The target was a YlxP-like protein from Bacillota, with the sequence: MIIGCGRITLYLADGHSLKDKRRVLQSIISRMRSKFNVAVAEIADQDLWQKITLGIAVIGGNSAHAGSQLQAIIDWLEAEPRLRVGEVETEIL

The starting binder was a nanobody, numbered sequentially along its chain: DVQLVESGGGLVQAGGSLRLSCAASGFTVGKHLMYWGRQAPGKGREWVSFIYAGINATAYASSVKGRFTISRDNAKNTLYLQMNNLKPEDTALYYCAKVDLVPPGDYYDSWGQGTQVTVSS

This is the structural model for those sequences.
Amino acid sequence: MIIGCGRITLYLADGHSLKDKRRVLQSIISRMRSKFNVAVAEIADQDLWQKITLGIAVIGGNSAHAGSQLQAIIDWLEAEPRLRVGEVETEIL
Amino acid sequence: DVQLVESGGGLVQAGGSLRLSCAASGFTVGKHLMYWGRQAPGKGREWVSFIYAGINATAYASSVKGRFTISRDNAKNTLYLQMNNLKPEDTALYYCAKVDLVPPGDYYDSWGQGTQVTVSS
Repeated sequence: MIIGCGRITLYLADGHSLKDKRRVLQSIISRMRSKFNVAVAEIADQDLWQKITLGIAVIGGNSAHAGSQLQAIIDWLEAEPRLRVGEVETEIL
Repeated sequence: DVQLVESGGGLVQAGGSLRLSCAASGFTVGKHLMYWGRQAPGKGREWVSFIYAGINATAYASSVKGRFTISRDNAKNTLYLQMNNLKPEDTALYYCAKVDLVPPGDYYDSWGQGTQVTVSS
């Protein structure tokens, strides 16, 4: 069993409150789960308006498959106009 | 016509260092997920390290963490693997690979011919 996991920092482009952040975050998580076979949650920075730290995990049949799924998720996040992708850390377990 | 040409392999004593190169043509290295894999005689292929497209993120197999470093030079369109503190169990044919994402959630990879690394004790 191969697990690809990531910690992804995101910055909210136009939010001014935790309510704004929660609305965008809920949308992103729901759409990510619909598009990818991924486990996803906010894992830090819950009290900050402009910063989101997501944890993600994917299961792959091999390391290349796990890595390709992580790349696809990163690309998808990079395309989201309401967010800017910051630091990304990954591991293949 | 995608081509990947590995070089920099050779014979080295345990504890030594080598730097592998993967010269790419037909595509832009920085726009694709790239990786190094290896295959020892009589064994299956093993992944070694990933470098992600478009961001500054990498991943390593547990057996090589802290000893190997993947990098790329976009000006030369070349991928590198710096291998330090080499051990006899690192002996293998090393090749680089380019990953193409295939929606929805699939992929294929393209491989070079490889460069031999032999670590003597």

All structures and binding effects described here, however plausible, were computed and not measured.

The first variant combined F50M in CDR2 with Y107K in CDR3. Binder F50 had rested against target S63, A64, G67 and I92, while Y107 had hydrogen-bonded to target N62 and covered the helical residues A64, H65 and S68. Introduced into the starting design, which served as the template, the pair impaired predicted binding. Methionine kept the contacts of F50 except target A64, but lysine only grazed target H65. Losing the tyrosine's grip on the helix was a likely cost, although neither substitution was tested alone.

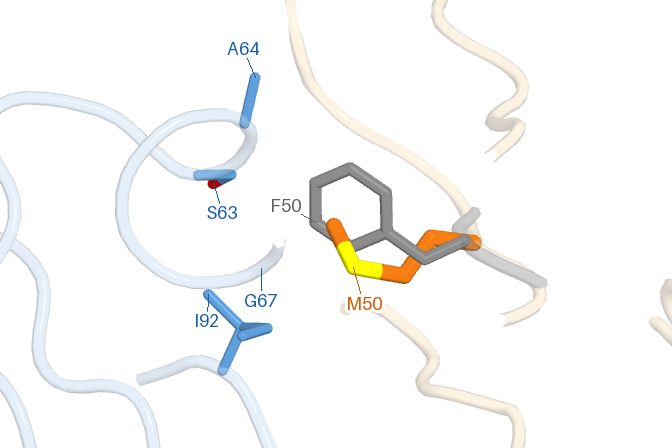
F50M beside target S63, A64, G67 and I92, with the old side chain in gray, the new one in orange and target residues in blue. Dashes in these pictures mark polar contacts in a single prediction; the discussion ignores those that don't recur across predictions.

A53H in CDR2 was paired with D109L in CDR3. The backbone of A53 had hydrogen-bonded to target Q71, and D109 had scarcely reached target A64. Relative to the template, modelled binding deteriorated. Histidine kept the backbone bond, leaned on target Q71 and hydrogen-bonded to D75, while leucine settled against target A64. However, framework W47 lost its hydrogen bond to target S63 and binder A57 left target V88, suggesting that the local gains disturbed the wider fit.

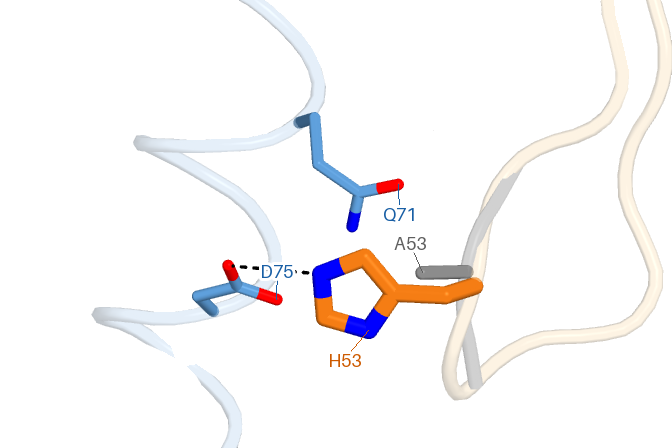
A53H with target Q71 and D75.

A53N alone placed a polar amide on the residue whose backbone bonded to target Q71. The predicted interaction lost strength against the template. The backbone bond persisted and nothing was added, so the contacts did not explain the decline.

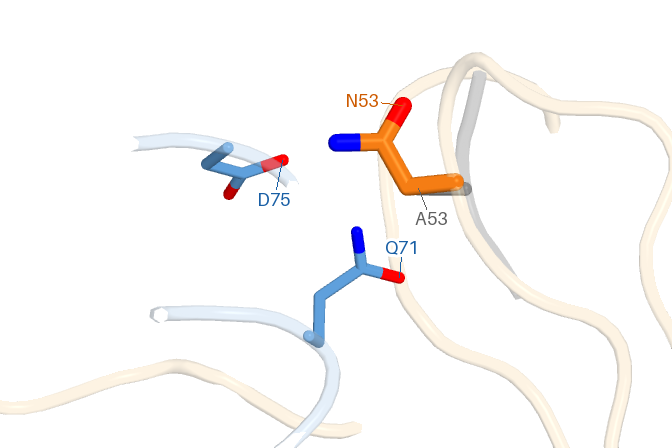
A53N with target Q71 and D75.

F50L and L101K altered the CDR2 ring spanning the target's helix and strand residue I92, and a CDR3 leucine lying on target S68, Q71 and A72. Placed in the template, they weakened computed binding. L50 reached only target I92, K101 made no lasting contact, and hydrogen bonds to target S63 and H65 disappeared. Both substitutions plausibly removed nonpolar cover from the helix.

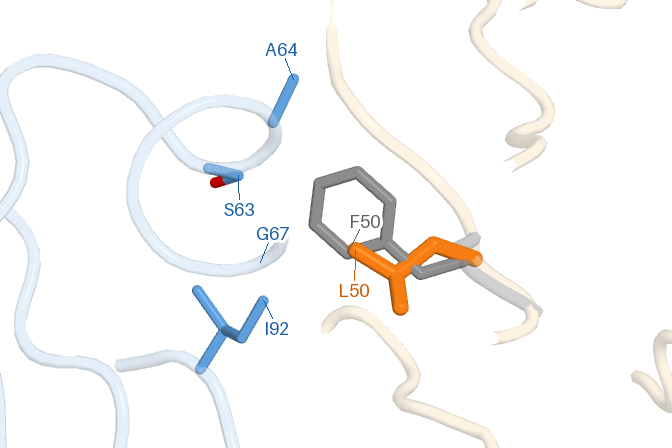
F50L with target S63, A64, G67 and I92.

Y35D in CDR1 accompanied T58Y in CDR2. Binder Y35 had contacted target A64, whereas T58 had only brushed target T90. Compared with the template, predicted binding declined. The aspartate found no stable partner, the new tyrosine still only brushed T90, and binder W47 and F50 both lost interactions with target S63. A charge beside a small nonpolar residue may have been unfavorable, with little compensation from the added ring.

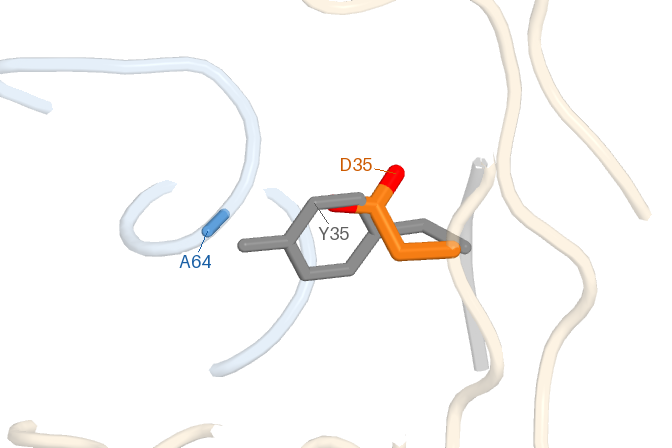
Y35D with target A64.

L33T, F50S and Y107S put small hydroxyl-bearing residues in all three CDRs. L33 in CDR1 had lain over target G67 and Q71, while F50 and Y107 had covered the helix around target A64. The modelled interaction was far weaker than the template's. No reliable arrangement of the complex emerged, probably because so much hydrophobic surface had been removed at once.

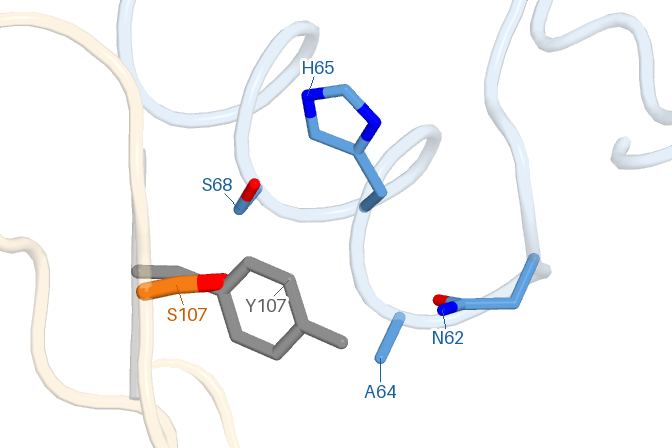
Y107S, superimposed on the template's pose, with target N62, A64, H65 and S68.

A57S changed a CDR2 alanine touching target V88, and Y107D replaced the tyrosine that bonded to target N62 and lay along the helix. Together they severely impaired predicted binding. The binder could not be placed with confidence. Aspartate lacks the reach and flat face of tyrosine, a plausible cause, although a polar serine beside target V88 may have contributed.

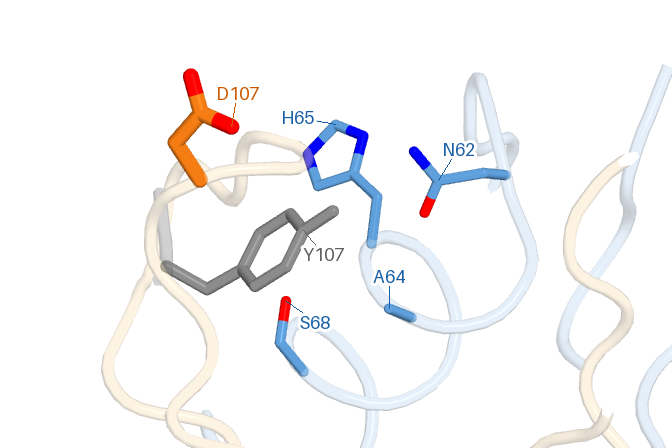
Y107D, superimposed on the template's pose, with target N62, A64, H65 and S68.

L33N exchanged the leucine over target G67 and Q71 for a polar residue of similar size. Relative to the template, computed binding deteriorated sharply, and no dependable pose was found. Glycine leaves the helix backbone exposed, and this single substitution suggested that the shallow patch at target G67 needed a well-fitted nonpolar partner.

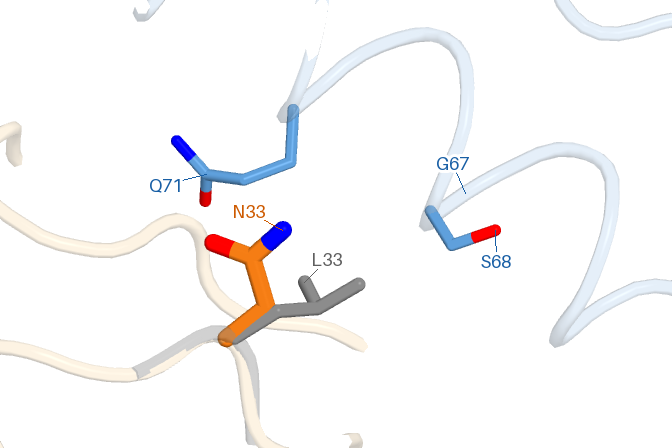
L33N, superimposed on the template's pose, with target G67, S68 and Q71.

N56P altered a CDR2 residue that had no persistent contact with the target. The predicted interaction gained strength, and this variant became the template. Proline made no stable contact either, and binder W47 lost its hydrogen bond to target S63, so the contacts did not account for the gain. Proline restricts the backbone and may have steadied the loop.

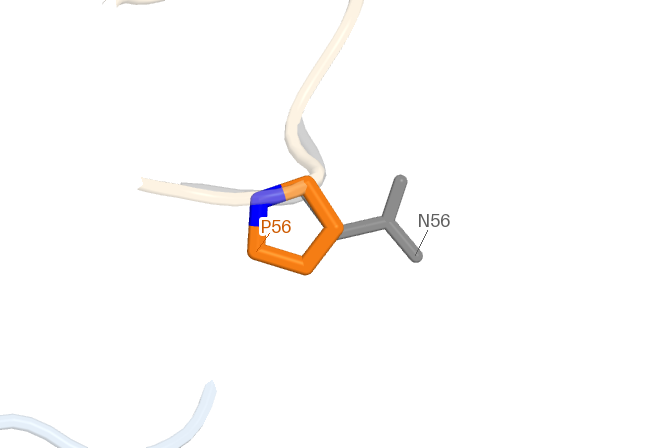
N56P, with no target residue near enough to be drawn.

Y52F in CDR2 was combined with L101V in CDR3. Y52 had contacted target Q71 and T90, hydrogen-bonding to the latter, and L101 had covered target S68, Q71 and A72. Swapped into the template, the pair boosted predicted binding and was carried forward. F52 gave up the hydrogen bond but added target G67 and L70, while valine retained the leucine's partners. Along the target strand, T90 gained a contact with binder A57 and a backbone hydrogen bond from T58, and target E91 met binder A59, although binder Y35 and F50 lost some contact with the helix. Removing the hydroxyl may have let CDR2 settle closer, but the two effects were not separated.

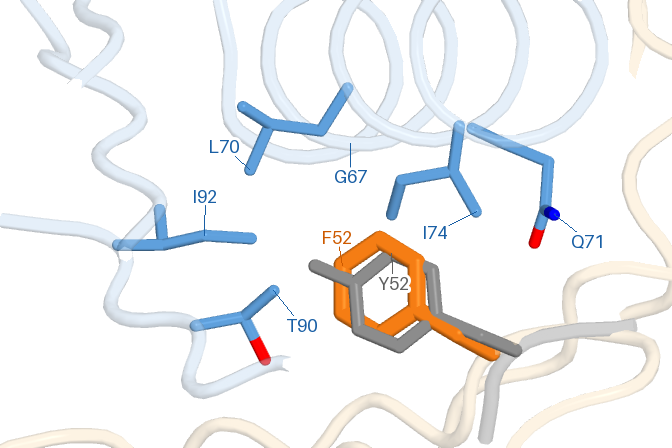
Y52F with target G67, L70, Q71, I74, T90 and I92.

A53L enlarged the CDR2 alanine whose backbone bonded to target Q71. Against the new template, modelled binding fell steeply. Leucine kept that bond and pressed against Q71, while binder A57 lost target T90, modest shifts for so large an effect. Since histidine, asparagine and leucine had all fared worse than alanine, size probably mattered more here than polarity.

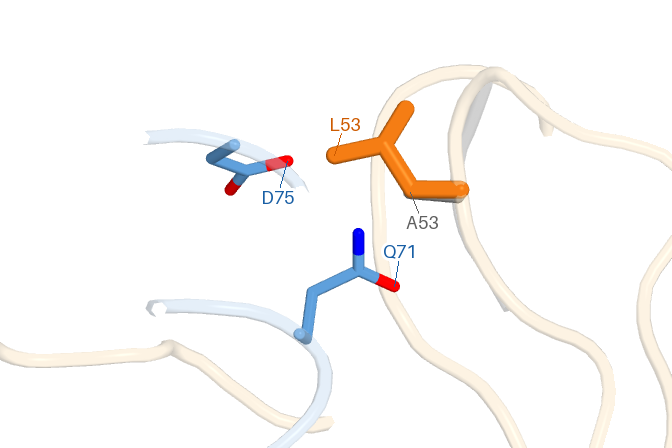
A53L with target Q71 and D75.

G54R and the reversion P56N changed two CDR2 residues, neither in steady contact with the target. The predicted interaction kept roughly the strength of the template, which was retained. Arginine formed salt bridges with target D75 and E78, while N56 stayed free. Exposed ion pairs often yield little net benefit, or a gain may have been offset by removing the proline.

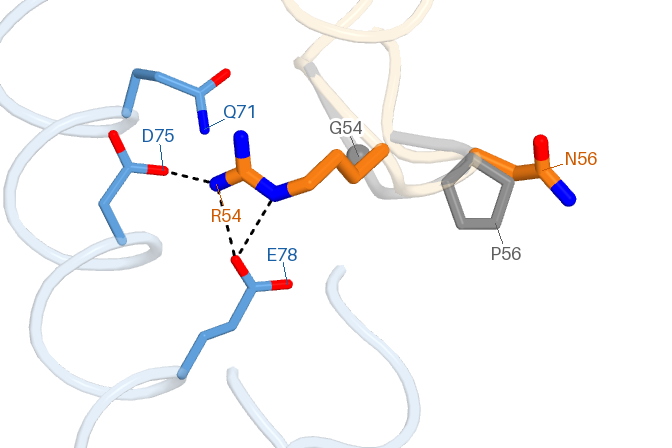
G54R and P56N with target Q71, D75 and E78.

L33F and G105F put aromatic rings in place of the leucine over target G67 and Q71 and a CDR3 glycine that skimmed target H65, S68 and Q69. In the template, they greatly reduced computed binding. F33 spread over target A64, G67, S68 and Q71, and F105 reached target N37, but binder W47 and A57 lost their contacts with the strand. The added bulk may have tilted the binder away from it.

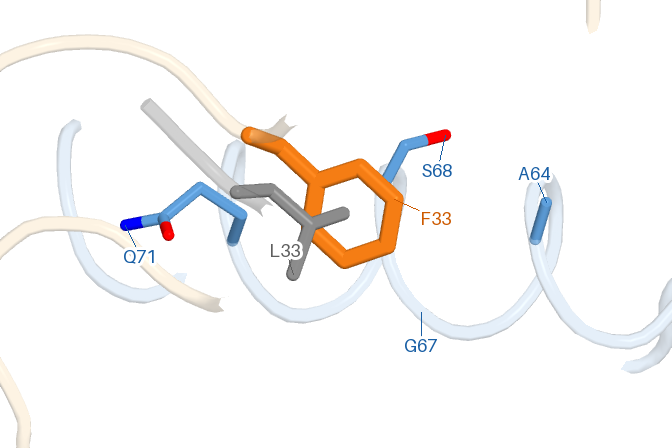
L33F with target A64, G67, S68 and Q71.

A59R in CDR2 was joined by P104K and Y107K in CDR3. A59 had touched target E91 and I92, P104 had met target loop residue F36, and Y107 had engaged target N62 and the adjoining helix. Relative to the template, predicted binding deteriorated greatly, leaving no trustworthy pose. Long cationic side chains probably suited these close-fitting sites poorly, though no single substitution could be blamed.

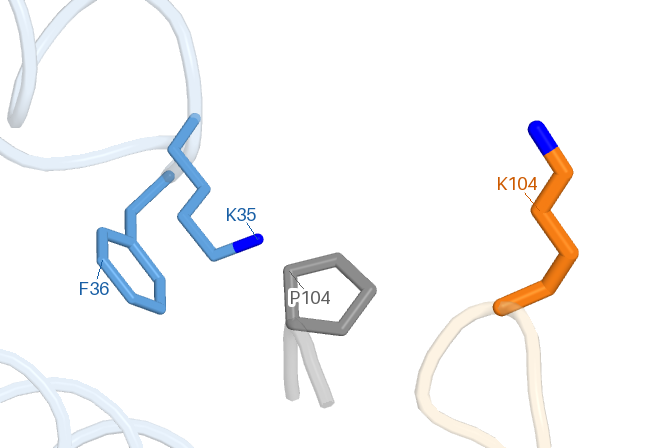
P104K, superimposed on the template's pose, with target K35 and F36.

F52L, A57V and A59P all lay in CDR2. F52 had contacted target G67, L70, Q71 and T90, and the alanines had lined the target strand at V88, T90, E91 and I92. The modelled interaction lost much of its strength. L52 kept only target Q71, V57 held the same partners as alanine, and P59 hardly met the strand. The backbone bond from binder T58 to target T90 also vanished. Leucine probably underfilled the space between helix and strand, and proline may have distorted the neighboring backbone.

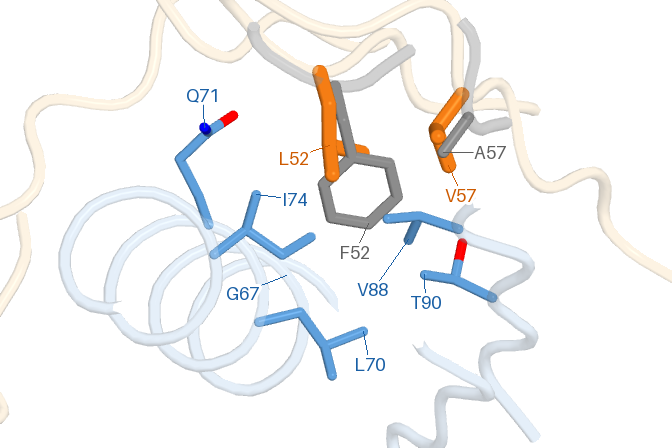
F52L and A57V with target G67, L70, Q71, I74, V88 and T90.

P104N replaced the CDR3 proline resting on target F36. The substitution left predicted binding essentially unaltered and was not adopted. Asparagine made only glancing contact with F36, which suggested that this loop interaction contributed little.

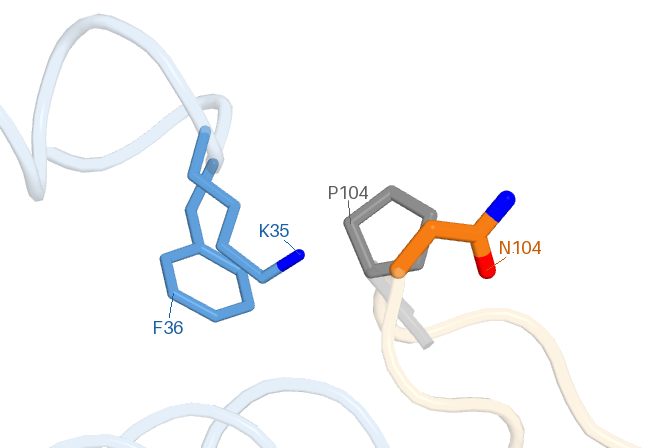
P104N with target K35 and F36.

I55V and P56N in CDR2 were combined with V102L in CDR3. I55 had contacted target I74 and V88, whereas P56 and V102 had no stable partners. Relative to the template, computed binding improved, and all three substitutions were carried forward. V55 kept the same hydrophobic contacts, N56 brushed target V88, and L102 remained unengaged, while binder G105 gained a backbone hydrogen bond to target S68. A subtle adjustment of the loops was a possible cause, but it could not be assigned to one substitution.

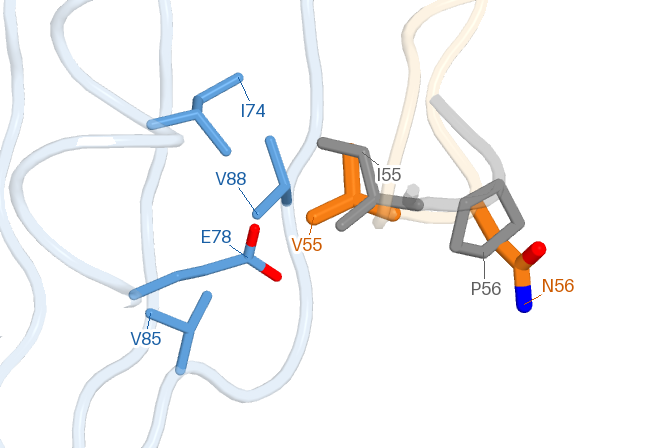
I55V and P56N with target I74, E78, V85 and V88.

F52N put a small amide in place of the ring contacting target G67, L70, Q71 and T90. The predicted interaction was far weaker than the template's, and the binder's position became uncertain. This supported the inference that the site between helix and strand needed a large hydrophobic side chain.

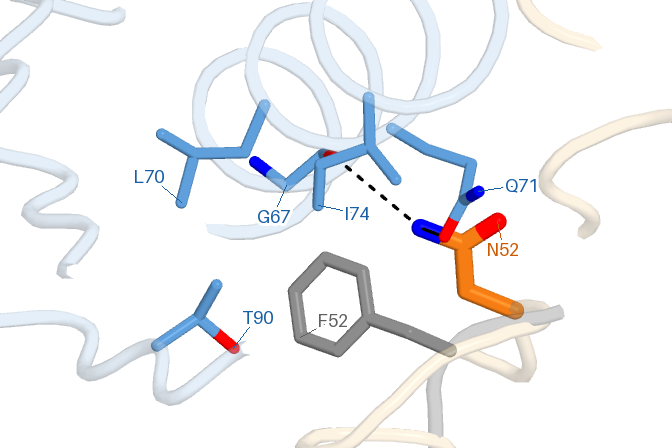
F52N, superimposed on the template's pose, with target G67, L70, Q71, I74 and T90.

L33G, A53F and G54L removed the side chain over target G67 and Q71 and enlarged two CDR2 residues, one bonded to target Q71 and the other just reaching target E78. Swapped into the template, they severely impaired modelled binding. No credible pose remained, consistent with the earlier sensitivity of binder positions 33 and 53.

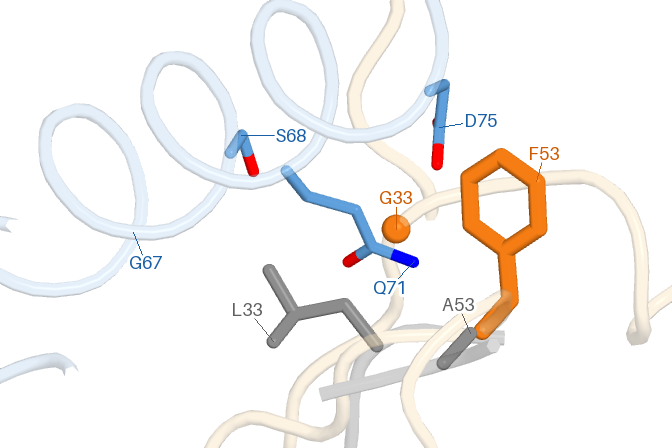
L33G and A53F, superimposed on the template's pose, with target G67, S68, Q71 and D75.

The best design overall thus carried Y52F, I55V, L101V and V102L, with position 56 restored to asparagine. It was predicted to bind far better than the starting nanobody, through a confidently modelled interface.

Its sequence was: DVQLVESGGGLVQAGGSLRLSCAASGFTVGKHLMYWGRQAPGKGREWVSFIFAGVNATAYASSVKGRFTISRDNAKNTLYLQMNNLKPEDTALYYCAKVDVLPPGDYYDSWGQGTQVTVSS

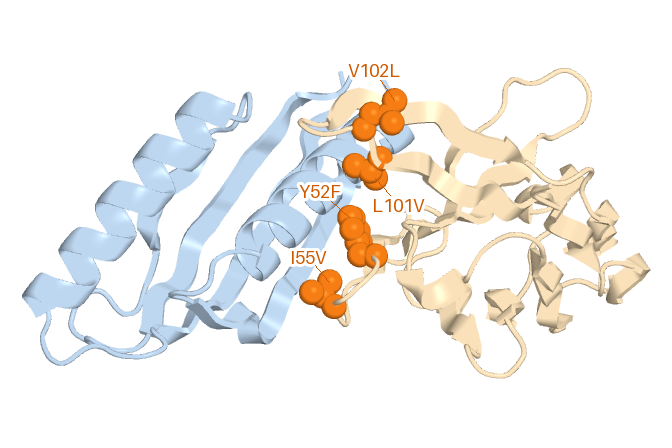
The final complex, with the target in pale blue, the binder in pale orange and side chains differing from the start as orange spheres.

Taken together, the predictions favored close, largely nonpolar cover of the target helix from S63 to I74 and the strand from V88 to I92. In the binder, this meant leucine at 33 over target G67, phenylalanines at 50 and 52 bridging helix and strand, and tyrosine at 107 reaching target N62, although the evidence for 50 and 107 came only from combined substitutions. Valine suited binder positions 55 and 101, and alanine suited 53, 57 and 59. Backbone hydrogen bonds from binder A53, T58 and G105 to target Q71, T90 and S68, respectively, supplemented this surface, as did framework W47 against target S63 and I92 and a salt bridge from framework K65 to target E91. The predictions disfavored polar residues at binder positions 33 and 52, added bulk at 53, and variants that shrank the central aromatics or put a charge at 101 or 107. Extra contacts from larger side chains brought no predicted benefit when they came with a looser hold on the target strand.